# Minibinder substitutions against a bacterial acyl-CoA thioesterase

Target, a bacterial acyl-CoA thioesterase: MPRIYQHQFFVPDNAIDENGHVNNIEYVKWMQDIAVMHSQAQGFGSKEYKELGVTWVVHSHKITYSSPAFTGDQITALTWVATLGRSQSLRKYKFIRAKDSKTLATAETNWVFINTKSNRPCAIHESVASAFQLVPESEEP

Starting binder: MDFLFITYTIIFNHGDQEFEFTADTLEELEEKIEEAYEKNKSNYSPDEAEQLLQMMMALLKSMVN

Backbone model:
Amino acid sequence: MPRIYQHQFFVPDNAIDENGHVNNIEYVKWMQDIAVMHSQAQGFGSKEYKELGVTWVVHSHKITYSSPAFTGDQITALTWVATLGRSQSLRKYKFIRAKDSKTLATAETNWVFINTKSNRPCAIHESVASAFQLVPESEEP
Amino acid sequence: MDFLFITYTIIFNHGDQEFEFTADTLEELEEKIEEAYEKNKSNYSPDEAEQLLQMMMALLKSMVN
């Protein structure tokens, strides 16, 4: 199981604005999709979190838009867990155009681990924490 | 931790411009985004301004779950 989760996809037609450019709102969808895919690949989807009585809630987002994407582009989306604290995790993302390796956008999300009964932050379960290998800043793609 | 619900933050970088919004509730965060949109929309074409607003609202919506 790689520490850096990769997913490639072609820009869908519904992501394109009237000028042939990818609408930046789509990066929010892609961030959510790949984070879910990575967690599922590590054995933790919506069902597994529900069974544990926990969920992840977004505390913050940061996104940096570097270059436009266009109709027909193939995107290589990368995501990894940068840090894991007691009740929070910093996830990072990089979106690259496959054909020329140009960075299109980078992003970060700070997730907070919530007990769904108390609706309060709680310690990340060891089973969840051990499912992810961290990527230190010096090893980021 | 209870202090983790003190603030919500959105940071968005576009060109040379950085937008940062912090609030104690998602409702307040939305109000700050809308206020910043109204104050700054003349700095952009109408289409660009609308796209920036929609992006910021999508980020906010992802925090609601």

All structures and binding effects here are computed predictions, not experimental measurements.

## Strand 1 and helix 2

When F12->L + L59->N is introduced into the binder, the predicted complex with the target is weaker. F12, on strand 1, only grazes target I63, whereas L59, on helix 2, rests against target V28, H61 and I63. The mutant cannot be placed reliably. A polar amide may suit that largely nonpolar patch poorly, but neither substitution is tested alone. The starting design remains the running best.

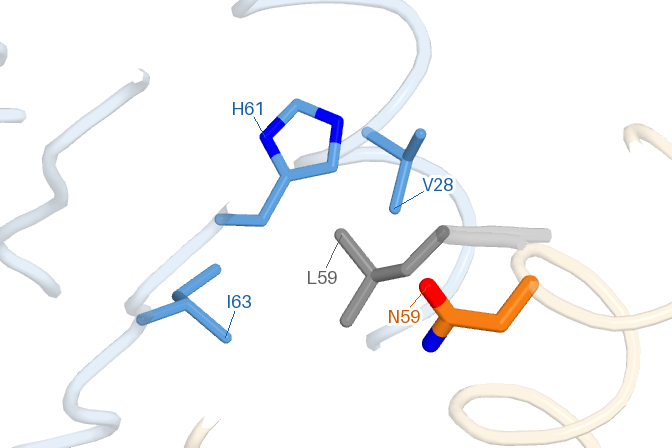
L59->N overlaid on the earlier pose near target V28, H61 and I63, with the old side chain gray, the new one orange and target residues blue. Here and below, any dashes link polar atoms that lie close in one sampled model; the text counts only contacts that most of the models share.

After S62->T in helix 2, the binder is predicted to hold the target more tightly than the running best does. Threonine keeps serine's hydrogen bond to target H61 and also meets target Q32, plausibly through its extra methyl group. Binder F12 now leans on target Y65. T62 is carried forward.

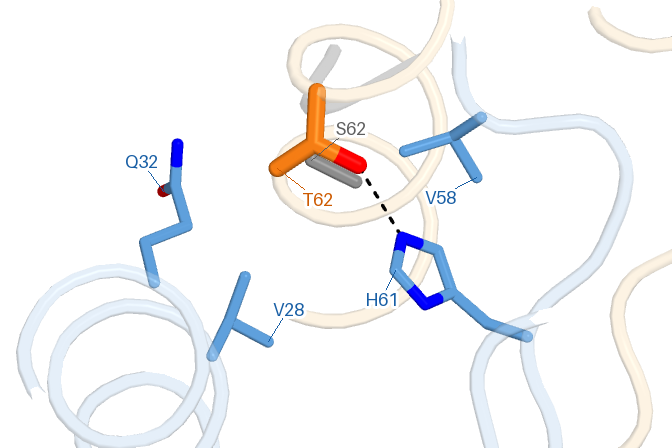
S62->T beside target V28, Q32, V58 and H61.

## The N-terminal loop and helix 2

Binding-wise, the F3->Y mutant is predicted to be essentially unchanged. Neither ring makes a lasting target contact from this loop position, so the added hydroxyl has no evident partner. F3 stays.

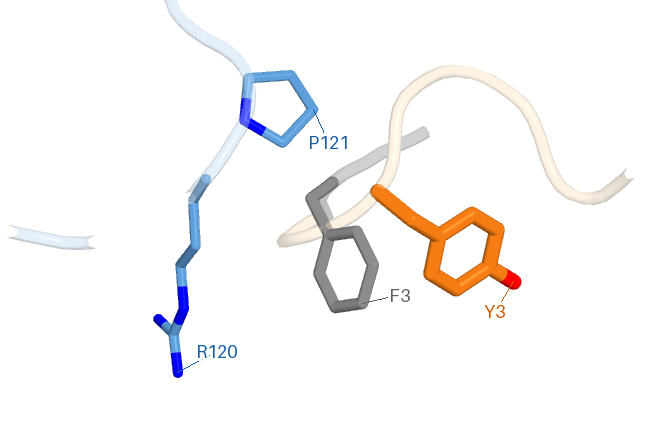
F3->Y with target R120 and P121.

I6->Q + F12->Y + M55->S is predicted to be a large improvement. On the strand, Y12 reaches target I63 as well as Y65. On the helix, M55 lies against target I25, V28 and Y65, while the smaller S55 meets target N24 and hydrogen-bonds to the I25 backbone. Binder Q51 gains a bond to the target N24 backbone, and binder L59 loses target I63. Loop position 6 has no stable contact before or after. The new ring contact and hydrogen bonds may explain the gain, but the credit cannot be divided. All three substitutions join the running best.

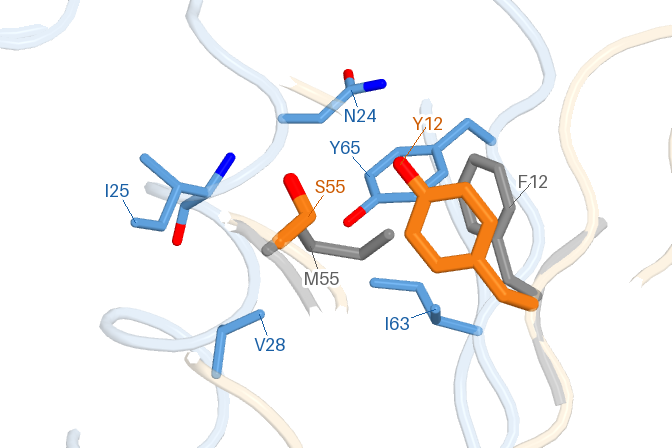
M55->S + F12->Y with target N24, I25, V28, I63 and Y65.

When F3->Y is introduced on this new background, the modelled complex is about as tight as before. Binder F3 here touches target S87, Q88 and P121. Y3 gives these up, and binder F5 leaves target H59, suggesting that these loop contacts contribute little. F3 stays again.

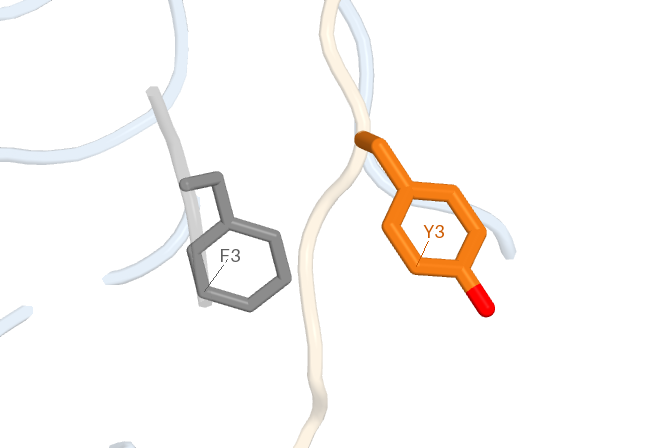
F3->Y, with the old binder overlaid on the new pose and no target residue near enough to draw.

After D47->N in helix 2, the binder is expected to hold on about as tightly as the running best does. The neutral amide removes a negative charge near target E18 and hydrogen-bonds to target D17. Meanwhile, binder F3 and F5 lose target P121 and H59, respectively. The seemingly favorable chemistry brings no net gain, and D47 stays.

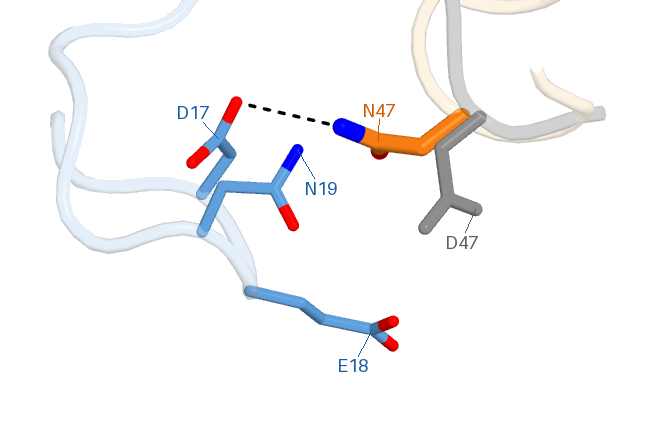
D47->N near target D17, E18 and N19.

## The paired strands and the neighboring patch

In predicted binding, the Y8->F + I11->L mutant is impaired. Both strand positions keep their partners: residue 8 lies against target H59, and residue 11 touches target K62 while pairing with the H61 and I63 backbones. Binder T7 loses a backbone hydrogen bond to target H59, and the same F3 and F5 contacts lapse. Leucine favors strands less than β-branched isoleucine does, which might matter, as might the missing Y8 hydroxyl. Neither substitution is kept.

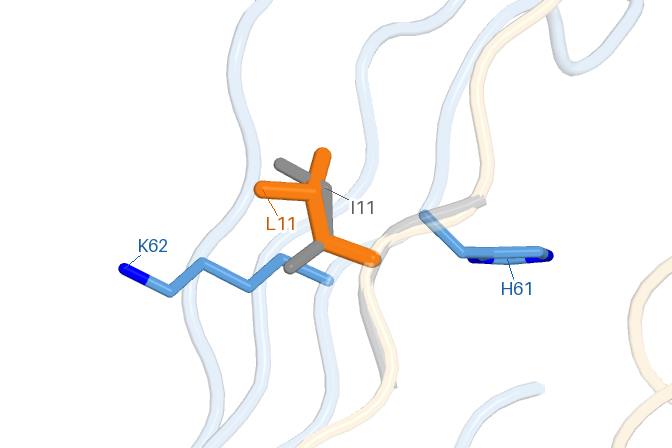
I11->L beside target H61 and K62.

Y12->V + Q54->I is predicted to be a large setback. V12 still touches target I63 and Y65, and helix residue I54 settles against target I25, which Q54 only brushes. However, binder Y8 and T9 lose their packing and backbone pairing with target H59, and binder S55 loses its bond to target I25. Removing the ring may unsettle the strand, though I54 could share the blame. Both are dropped.

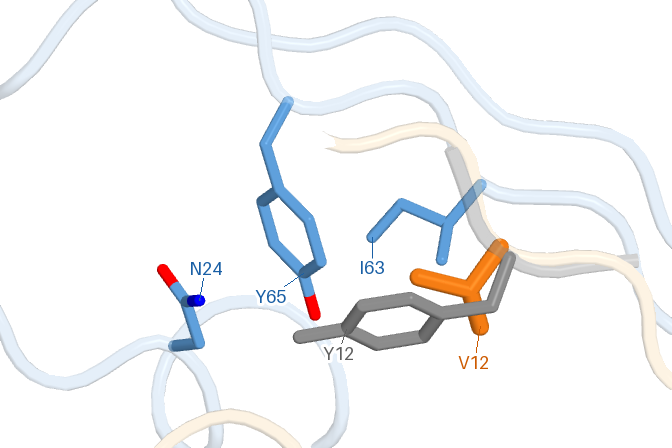
Y12->V with target N24, I63 and Y65.

When N13->V + S55->Y is introduced, the computed complex is much weaker. V13 preserves strand pairing but cannot make asparagine's side-chain hydrogen bond to target T64. Y55 spreads over target N24, I25, V28 and Y65, without serine's bond to the I25 backbone. Binder Y12 loses target I63, and binder Q51 loses its bond to target D17. The bulky ring may crowd its neighbors, but its effect is not isolated. The running best stands.

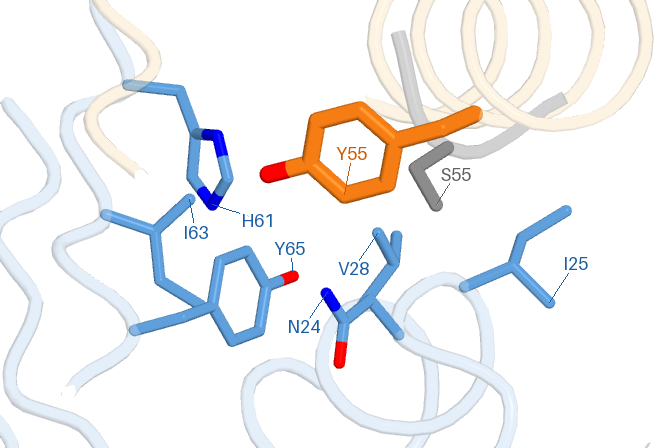
S55->Y among target N24, I25, V28, H61, I63 and Y65.

After I10->H + Y12->W, the binder is predicted to hold on far more loosely than the running best does. On the strand, I10 skims target H61 and Y12 sits against target I63 and Y65. No dependable pose emerges for the mutant, so an oversized indole or a poorly accommodated polar histidine is only conjecture. Neither is retained.

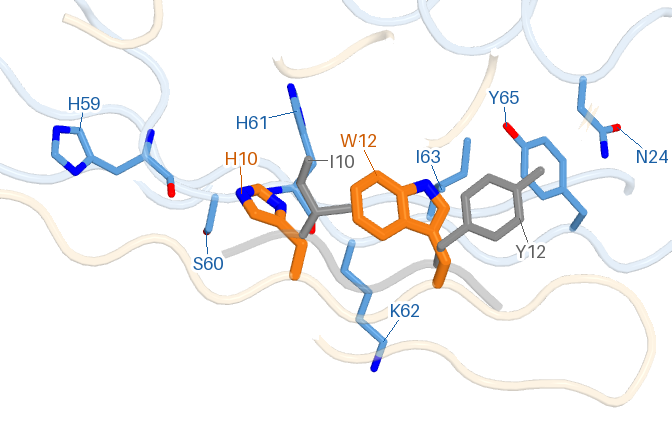
I10->H + Y12->W overlaid on the earlier pose near target N24, H59 to I63, and Y65.

Binding-wise, the F3->Y + Y12->D + H14->L mutant is predicted to be severely impaired, and it is discarded. Its placement is uncertain, leaving only the old contacts to interpret. Aspartate puts a charge where the Y12 ring meets target I63 and Y65. Strand residue H14 touches target Y65 and hydrogen-bonds to target N24, a bond leucine's side chain cannot make. Since F3->Y alone is neutral, the strand substitutions are the likelier cause.

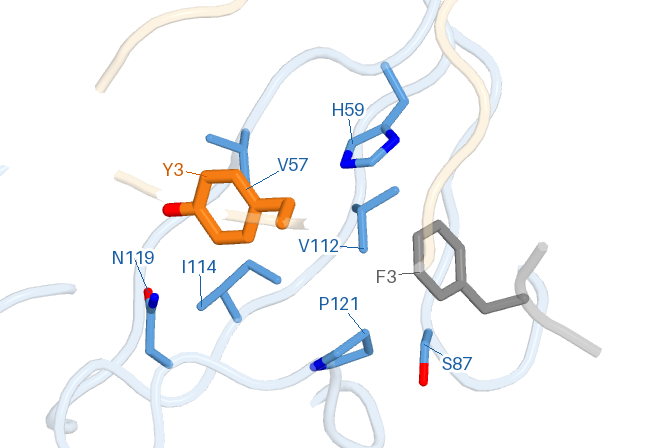
F3->Y overlaid on the earlier pose, with target residues including H59, S87, I114 and P121.

T9->H + D47->Y is expected to be a major setback. H9 keeps the strand's backbone bonds to target H59 and H61, and Y47 replaces the charge near target E18 with packing and a hydrogen bond at target D17. Binder Y8, H14 and Q51 lose contacts with target H59, Y65 and D17, respectively. These losses may outweigh the gain, and neither substitution is kept.

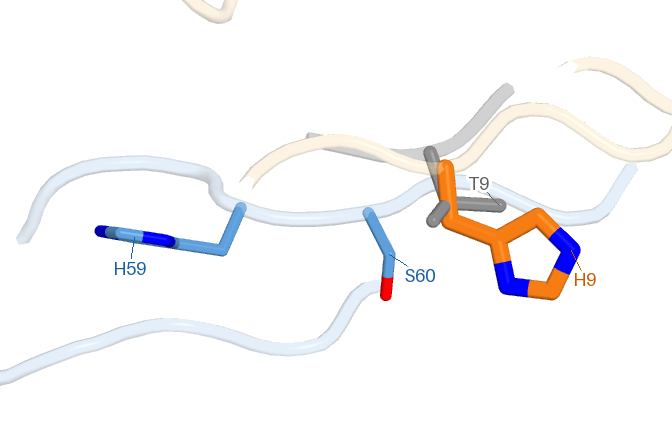
T9->H beside target H59 and S60.

When L4->R + Y12->L + A58->G is introduced, the predicted complex is far weaker. Loop residue 4 loses its faint touch on target Q88, while L12 still reaches target I63 and Y65. In the helix, G58 lacks the methyl that A58 sets against target I25 and V28, and glycine also tends to destabilize helices. Binder F3 gains target I114, but binder Y8 and T9 lose their hold on target H59. Both strand and helix may be loosened, and the mutant is dropped.

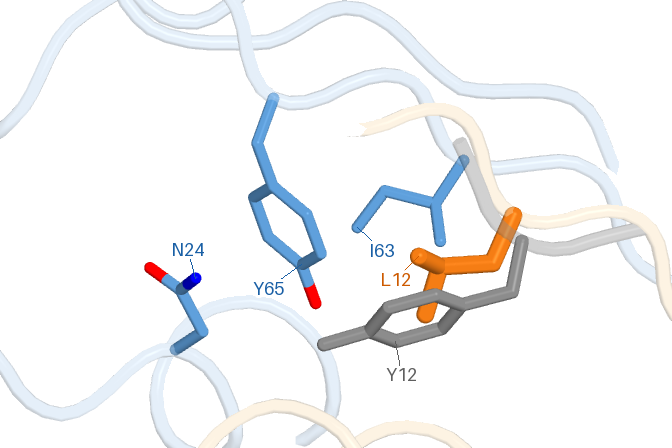
Y12->L with target N24, I63 and Y65.

## Helix 2 near target N24 and I25

After Q54->E + S55->I, the modelled binder holds the target more tightly than the running best does. E54, like glutamine, hardly reaches target I25. I55 trades serine's hydrogen bond for packing against target N24, I25 and Y65. Binder Q6 gains contact with target Q88, and binder Q51 bonds to target N23, while binder F3, T7 and Y12 lose contacts with target P121, H59 and I63, respectively. A compact nonpolar side chain plausibly fits this patch, although E54 may contribute too. Both are carried forward.

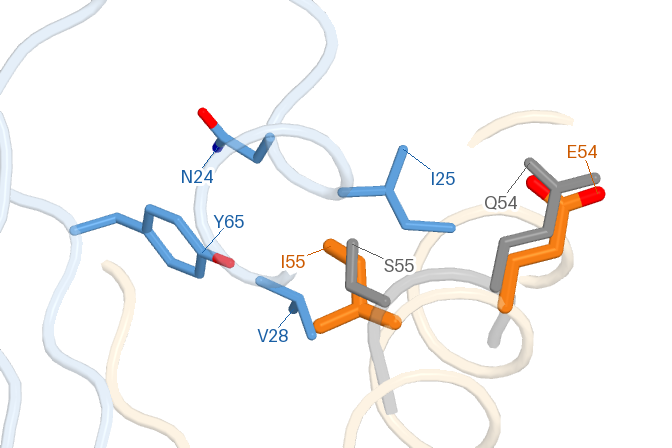
Q54->E + S55->I with target N24, I25, V28 and Y65.

## Strand 1 along target H59 to Y65

In predicted binding, the N13->S mutant is about unchanged. Serine keeps the backbone pairing with target I63 and Y65 and still touches T64. It loses the hydrogen bond to target T64, which therefore seems dispensable. N13 stays.

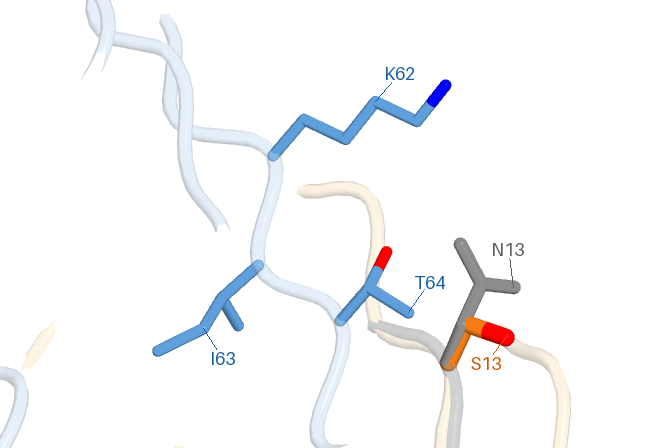
N13->S beside target K62, I63 and T64.

Y8->H + I11->S + N13->L is predicted to be a large setback. H8 exchanges packing against target H59 for a bond to its backbone. S11 and L13 keep their strand pairing and their contacts with target K62 and T64. Farther away, binder Q6 loses its packing against target Q88, and binder N65 loses target V57 and N119. The local contacts do not readily explain so large a drop, and the mutant is set aside.

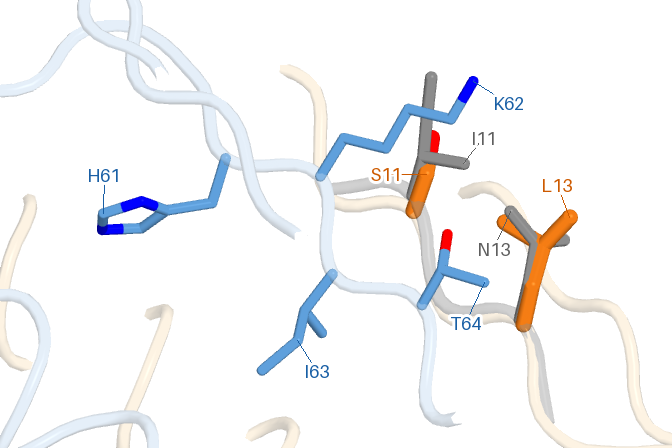
I11->S + N13->L along target H61, K62, I63 and T64.

## The whole interface

The overall best design carries I6->Q + F12->Y + Q54->E + M55->I + S62->T. It is predicted to bind far better than the start, with a confidently modelled interface.

Final binder: MDFLFQTYTIIYNHGDQEFEFTADTLEELEEKIEEAYEKNKSNYSPDEAEQLLEIMMALLKTMVN

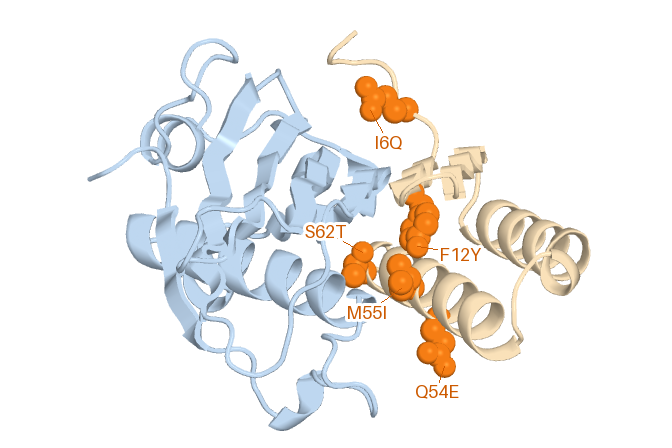
The final complex, with the target pale blue, the binder pale orange and side chains that differ from the start as orange spheres.

The predictions favor a binder whose residues 9, 11 and 13 pair backbone to backbone with target H59, H61, I63 and Y65. The best design has β-branched T9 and I11, accepts either asparagine or serine at 13, and sets Y8 against target H59 and Y12 and H14 against target Y65.

On the binder's helix, they favor isoleucine at 55, with serine also workable, and nonpolar A58 and L59 over the patch around target I25 and V28. Threonine at 62, which combines packing with a hydrogen bond to target H61, is the only gain traced to a single substitution. The changes tried alone at binder positions 3 and 47 make little difference.

The predictions argue against aliphatic, acidic or oversized residues at binder position 12, nonpolar ones at 13, tyrosine at 55, glycine at 58 and asparagine at 59. Each of these warnings rests on combined substitutions, so each remains an inference.